Substitutions in a minibinder against a DUF1993 domain-containing protein

Target, a DUF1993 domain-containing protein: MTPTLYTHSVPVLKQMLTALKAILAQAADHAAAKSIEPDAFLQARLAPDMFPLLKQVQIAADFARGIAARLAGVEVPKFEGHEKSFADLDTLLAQTLAFLDSVDAARFAGKETAEIVLRPGTPKEKKLSGQAYLAHYGLPQFFFHVTTAYALLRHNGLPIGKRDFMGAY

Starting binder: NRALELFEDYIDRNGGEEWSPERIKRLKKEFLAGLEDFKRERRRAGLSSGSGSSEEVDELVRLYLIKFFA

Computed backbone of the complex, before any changes:
Amino acid sequence: MTPTLYTHSVPVLKQMLTALKAILAQAADHAAAKSIEPDAFLQARLAPDMFPLLKQVQIAADFARGIAARLAGVEVPKFEGHEKSFADLDTLLAQTLAFLDSVDAARFAGKETAEIVLRPGTPKEKKLSGQAYLAHYGLPQFFFHVTTAYALLRHNGLPIGKRDFMGAY
Amino acid sequence: NRALELFEDYIDRNGGEEWSPERIKRLKKEFLAGLEDFKRERRRAGLSSGSGSSEEVDELVRLYLIKFFA
Repeated sequence: MTPTLYTHSVPVLKQMLTALKAILAQAADHAAAKSIEPDAFLQARLAPDMFPLLKQVQIAADFARGIAARLAGVEVPKFEGHEKSFADLDTLLAQTLAFLDSVDAARFAGKETAEIVLRPGTPKEKKLSGQAYLAHYGLPQFFFHVTTAYALLRHNGLPIGKRDFMGAY
Repeated sequence: NRALELFEDYIDRNGGEEWSPERIKRLKKEFLAGLEDFKRERRRAGLSSGSGSSEEVDELVRLYLIKFFA
């Protein structure tokens, strides 16, 4: 029997990242077809003080890996954040999806009440149950960034809609 | 350090919380070094009033944060 904490986390993350990967492939094709410099999309921001598309995708992937790793009780893999191109982002998302596939669902059993410690040993340390971490921190953070990435691309002319954002489920 | 406070606020508001401590330490070092260069370049270009008010310094740091995280 697959733990509920797993079925409410990893499959959701995979759905949304798979959809985002397809959207970014469309963005790369769109830029090439229209002779648009990739950085016109990758460096676009919704406001001057918000991160650009490139970082929104990187951070969405960071939260997806963090959620799966913490709930599974394995080391959170850390990526360097050196992506610069659509191809780099495609590779990043493929690597993130592969990590999600590698996490054993059995490890999630009983983790609803396990303690998750964020930013340990710092003034911003926060302790949450696995259930509270997923519902009130992890998924909201992840969806903020995938939605912002979607909105950036739509706002800048990529002909995508809600169906593209949702992907297959 | 006020510049580092603004740096941490910026990443907390924008989503850098999952970055490793080592990455944050490296970014802070690069940020502080680049900020001094940015201040110098703006003075050479005449884009600084030179008043030194805390509000003007904060705004300069916020402008640089946007450039730093391009």

All structures and binding effects described here are computed, and none is measured.

Step 1. Arg23Lys, in the binder's second helix, is predicted to be neutral, so the starting design remains the incumbent. Lysine keeps arginine's hydrogen bond to the backbone of target Glu80, suggesting that either long, positive donor serves. Elsewhere, binder Asn14 loses its hydrogen bond to the backbone of target Phe51, and binder Phe69 leaves target Lys55, at no evident cost.

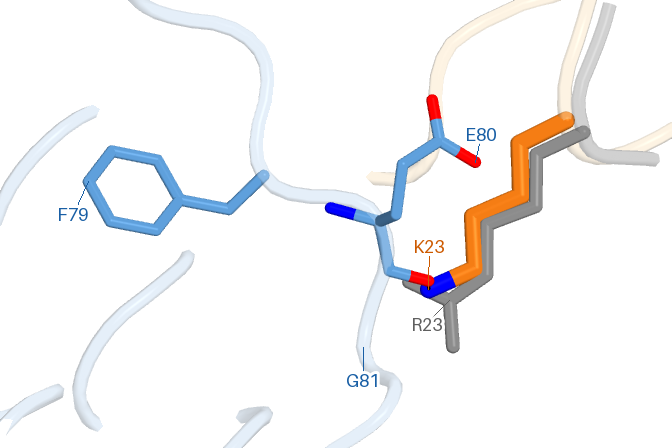
Arg23Lys, with the old side chain in gray, the new one in orange, and target Phe79, Glu80 and Gly81 in blue. The close-ups each come from a single predicted structure, whose polar contacts are dashed; the discussion ignores those that don't recur across predictions.

Step 2. Phe69Met, in the third helix, is also predicted to be neutral and is not kept. Phenylalanine rests against target Phe51 and Lys55, and its backbone hydrogen-bonds to target Arg45. Methionine retains only the Phe51 contact, so a long hydrophobic side chain reaching that ring may be enough.

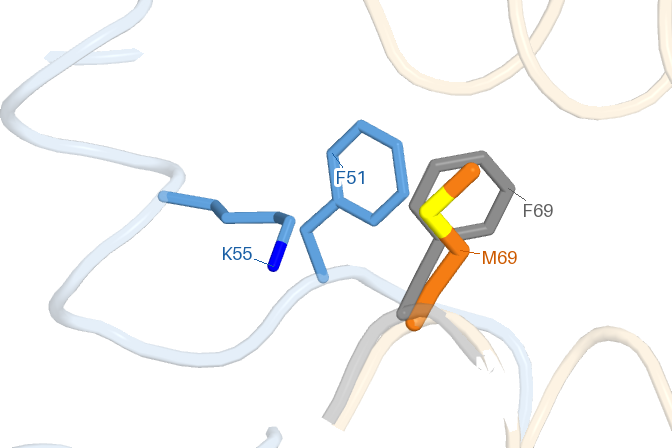
Phe69Met beside target Phe51 and Lys55.

Step 3. Asn14Val, in the first helix, is predicted to be strongly deleterious. Asparagine hydrogen-bonds to the backbone of target Asp49 and Phe51 while lying against Phe51. With valine, the binder cannot be placed reliably on the target, plausibly because a branched hydrocarbon cannot replace the amide's hydrogen bonds.

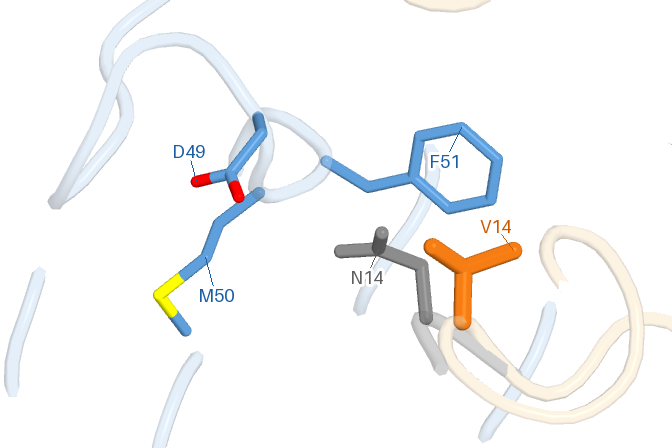
Asn14Val with target Asp49, Met50 and Phe51.

Step 4. For Glu18Arg, in the loop after the first helix, the prediction is strongly deleterious. Glutamate forms a salt bridge with target Arg70 and packs against target Asp62 and Phe63, whereas the variant has no dependable binding mode. Reversing the charge probably turns attraction to Arg70 into repulsion.

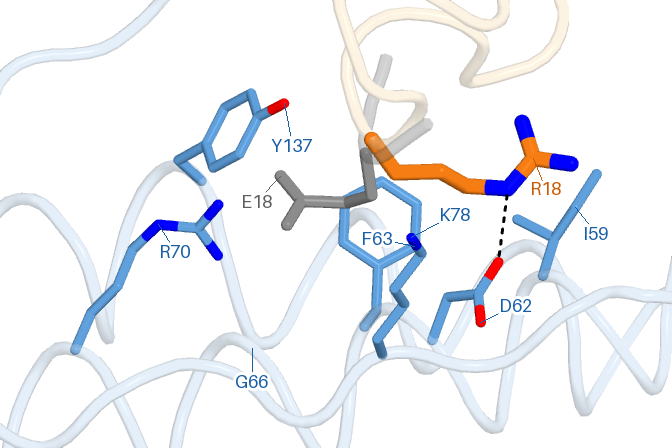
Glu18Arg among target residues including Asp62, Phe63 and Arg70.

Step 5. Glu8Asp, in the first helix, has a neutral predicted effect, and the incumbent stands. Glutamate only grazes target Lys124, and the shorter aspartate makes no consistent contact, so there seems little to lose. Binder Asn14 again gives up its hydrogen bond to the backbone of target Phe51 without apparent harm.

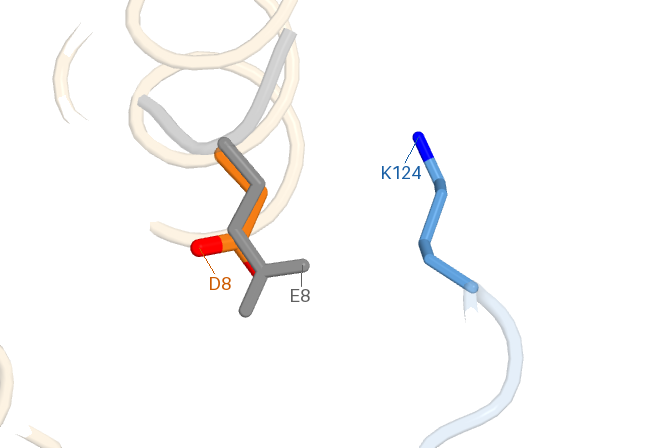
Glu8Asp and target Lys124.

Step 6. Phe69Gln is predicted to be deleterious. Glutamine loses phenylalanine's contacts and merely brushes target Gln43, suggesting that a polar amide is poor cover for target Phe51, although binder Ala70 now meets that ring. Binder Tyr10 and Ile66 each lose a contact with target Asp49, binder Asp12 stops packing against target Lys124, and binder Arg23 approaches the like charge of target Lys55.

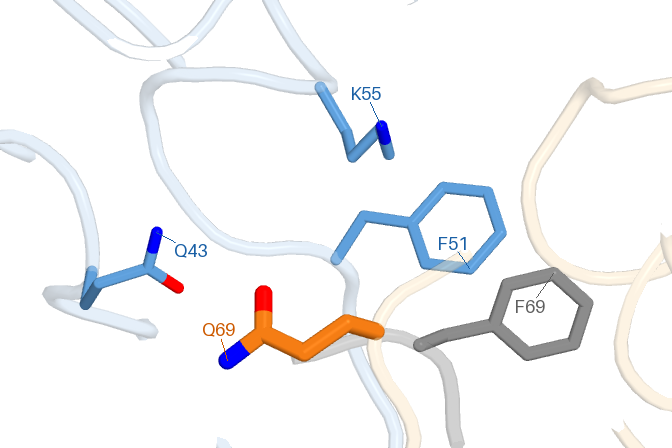
Phe69Gln with target Gln43, Phe51 and Lys55.

Step 7. Phe69Val is likewise predicted to be deleterious. Valine holds no stable contact with the target, and packing is again lost between binder Asp12 and target Lys124 and between binder Ile66 and target Asp49. Since methionine is tolerated, the position appears to need reach as well as hydrophobicity.

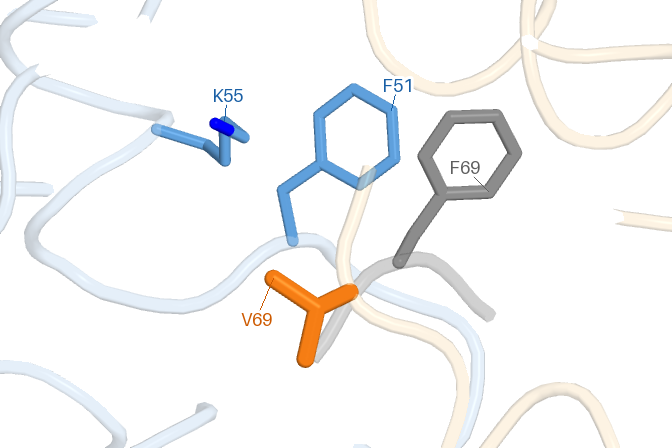
Phe69Val with target Phe51 and Lys55.

Step 8. Gly15Trp, in the loop after the first helix, is predicted to be strongly deleterious. Glycine sits in faint contact with target Phe51, Ile59, Phe63 and His145, while the tryptophan variant yields no convincing complex. The surroundings are largely hydrophobic, but the rigid indole is probably too bulky for the space.

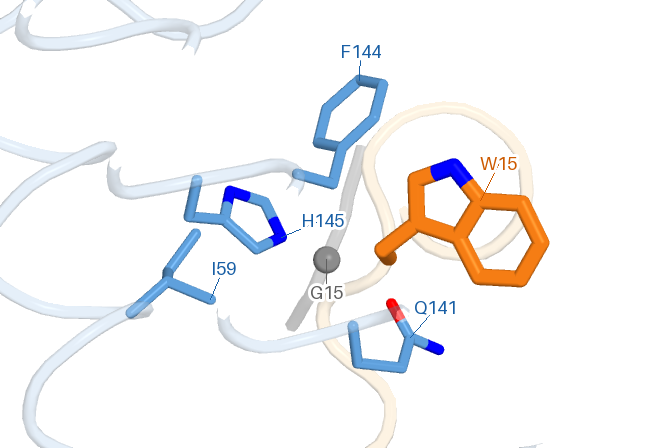
Gly15Trp with target Ile59, Gln141, Phe144 and His145.

Step 9. The predicted effect of Gly15Val is deleterious. Valine packs against target Phe51 and Ile59, which glycine only skims, but binder Glu17 loses its hydrogen bond to target Gln141 and binder Asp12 its packing against target Lys124. Binder Arg23 trades the backbone of target Glu80 for a salt bridge with target Asp62. Branching close to the backbone may strain the loop enough to outweigh the added packing.

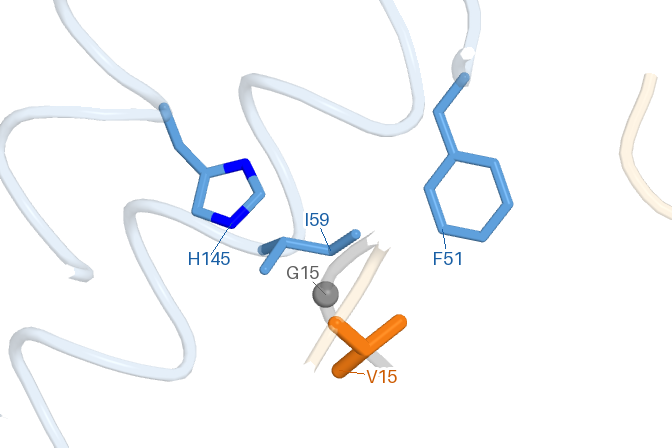
Gly15Val with target Phe51, Ile59 and His145.

Step 10. Tyr10Trp, in the first helix, is predicted to be beneficial, and the variant becomes the incumbent. Tryptophan gives up tyrosine's hydrogen bond to the backbone of target Asp49, but keeps the packing against Asp49 and Phe51 and extends it to target Met50. The broader ring likely covers this target loop better. Binder Glu8 also gains a salt bridge with target Arg119. Against this, binder Asn14 loses its hydrogen bond to target Phe51, and binder Ile66 and Phe69 leave target Asp49 and Lys55, respectively.

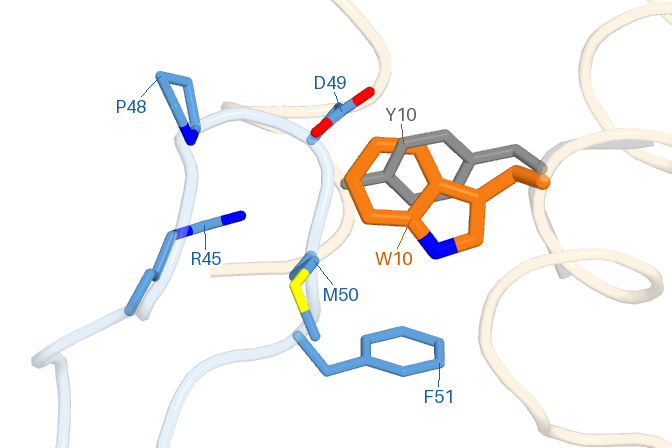
Tyr10Trp alongside target Arg45, Pro48, Asp49, Met50 and Phe51.

Step 11. Asn14Tyr, made on the Trp10 incumbent, is predicted to be strongly deleterious. Tyrosine hydrogen-bonds to target Asp49, replacing asparagine's bond to that residue's backbone, and spreads over target Asp49, Met50 and Phe51. However, binder Trp10 loses Met50, and binder Glu8 and Arg13 lose their respective salt bridges with target Arg119 and Asp49. The large ring seems to gain its contacts at its neighbors' expense.

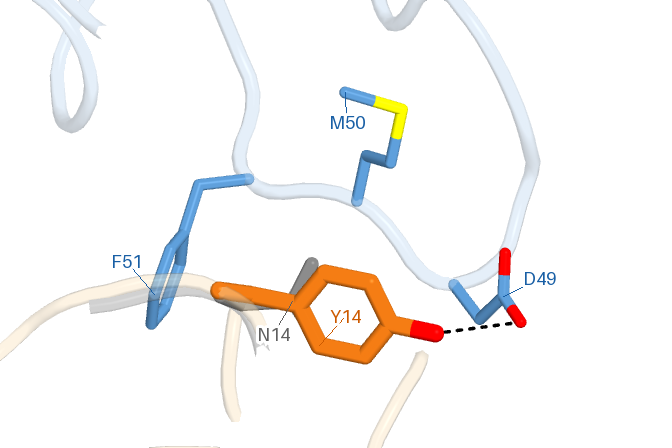
Asn14Tyr beside target Asp49, Met50 and Phe51.

Step 12. Ala70Leu, at the binder's C-terminus, is predicted to be deleterious. The alanine backbone hydrogen-bonds to target Lys55, whereas leucine lies against target Gln43 instead. The larger side chain may draw the chain end away from the more useful polar contact.

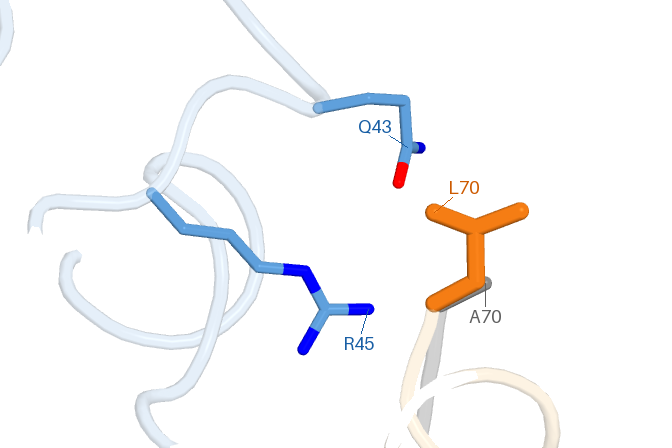
Ala70Leu with target Gln43 and Arg45.

Step 13. Gly15Met is predicted to be beneficial and joins Trp10 in the incumbent. In place of glycine's glancing contacts, methionine packs against target Ile59 and Phe63, and its backbone hydrogen-bonds to target Gln141. A flexible, unbranched chain can presumably fit this hydrophobic space in a way that valine and tryptophan cannot. Binder Glu17 exchanges its bond to Gln141 for packing against target Leu118 and a backbone hydrogen bond to target Tyr137, and binder Arg23 gains a salt bridge with target Asp62. Binder Glu8 loses its bridge to target Arg119, and binder Trp19 leaves target Phe51.

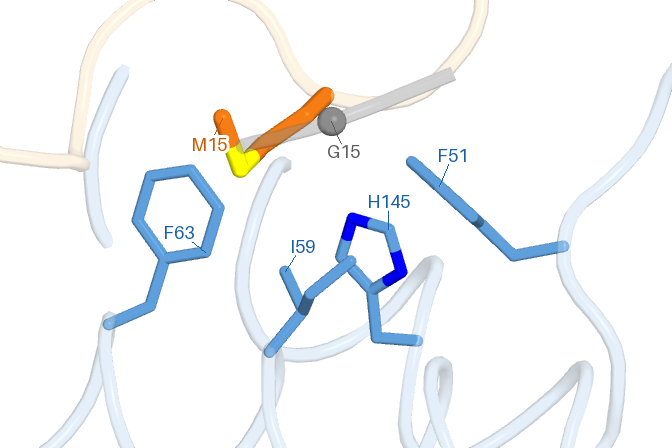
Gly15Met with target Phe51, Ile59, Phe63 and His145.

Step 14. Trp10Ala is predicted to be strongly deleterious. A methyl group replaces the ring that covers target Asp49, Met50 and Phe51, and no trustworthy bound arrangement emerges. Together with the tyrosine result, this suggests that the position depends on broad aromatic surface.

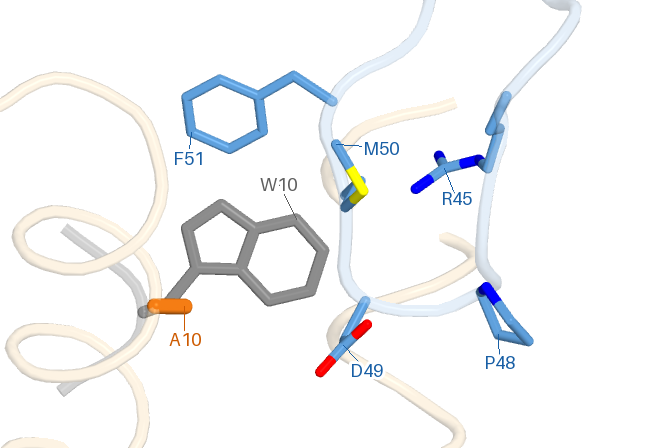
Trp10Ala with target Arg45, Pro48, Asp49, Met50 and Phe51.

Step 15. For Asp12Leu, in the first helix, the predicted effect is strongly deleterious. Aspartate forms salt bridges with target Arg119 and Lys124, and with leucine the binder's placement becomes uncertain. Leucine cannot pair with these positive groups, which probably removes an electrostatic anchor.

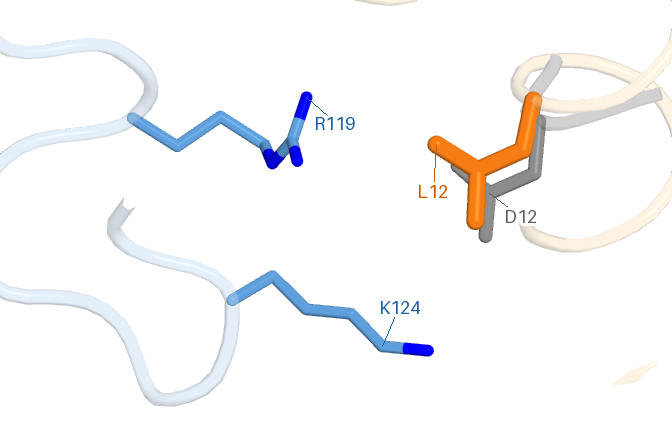
Asp12Leu beside target Arg119 and Lys124.

Step 16. Asn14Asp is predicted to be strongly deleterious. The incumbent's asparagine hydrogen-bonds to the backbone of target Asp49 and touches target Phe51, while the variant has no well-defined complex. Aspartate has nearly the same shape, but lacks the amide donor and brings negative charge near Asp49. With the valine and tyrosine results, this points to a need for a compact, neutral donor.

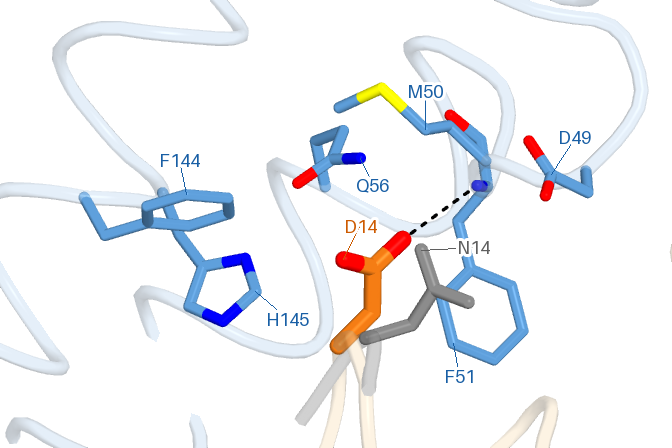
Asn14Asp among target residues including Asp49, Met50, Phe51 and His145.

Step 17. Ile11Glu, in the first helix, is predicted to be strongly deleterious. Isoleucine makes only slight contact with target Phe51, yet the variant cannot be positioned with confidence. The contacts do not explain this, though a charge beside that hydrophobic ring may be costly, or isoleucine may support the binder's own fold.

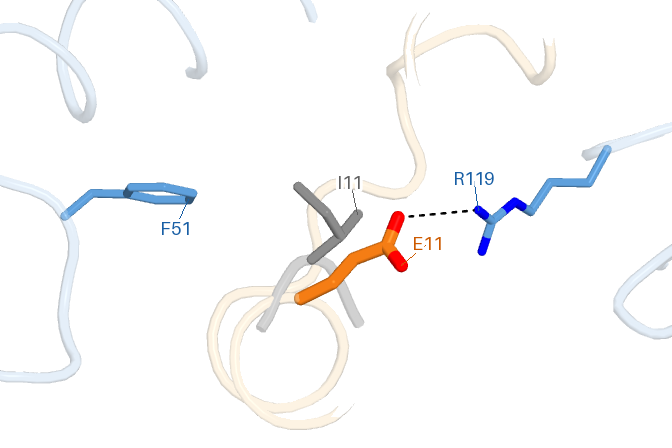
Ile11Glu with target Phe51 and Arg119.

The best design carries Tyr10Trp and Gly15Met. Together they are predicted to be strongly beneficial relative to the start, and the interface is modelled with confidence.

Final binder: NRALELFEDWIDRNMGEEWSPERIKRLKKEFLAGLEDFKRERRRAGLSSGSGSSEEVDELVRLYLIKFFA

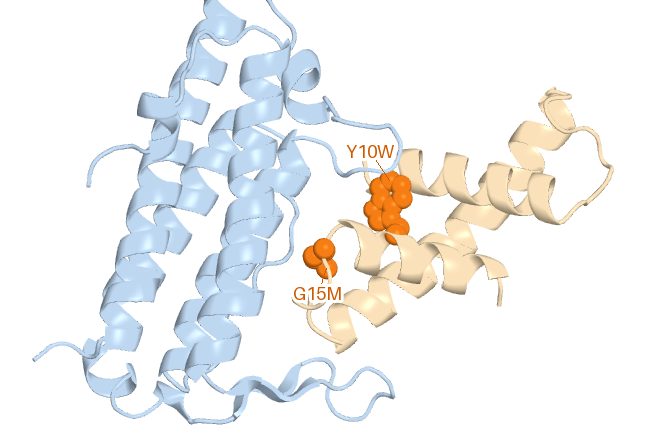
The final complex, with the target in pale blue, the binder in pale orange, and the side chains introduced by Tyr10Trp and Gly15Met as orange spheres.

The predictions favor a binder that covers the target's Asp49 to Phe51 loop and reaches the hydrophobic surface at target Ile59 and Phe63. On the binder, that means a broad aromatic at position 10, with tryptophan the best tried, a small neutral amide at 14, a flexible hydrophobic chain such as methionine at 15, and phenylalanine or methionine at 69. They also favor acidic residues at binder position 12, facing target Arg119 and Lys124, and at 18, facing target Arg70. Binder positions 8 and 23 tolerate the charge-preserving substitutions tried in the starting design.

The predictions disfavor trimming the binder's aromatic at 10, placing an acid at 11, removing the charge at 12 or reversing it at 18, and every replacement tried for Asn14. They also weigh against branched or very bulky side chains at 15, short or polar ones at 69, and leucine in place of the terminal alanine.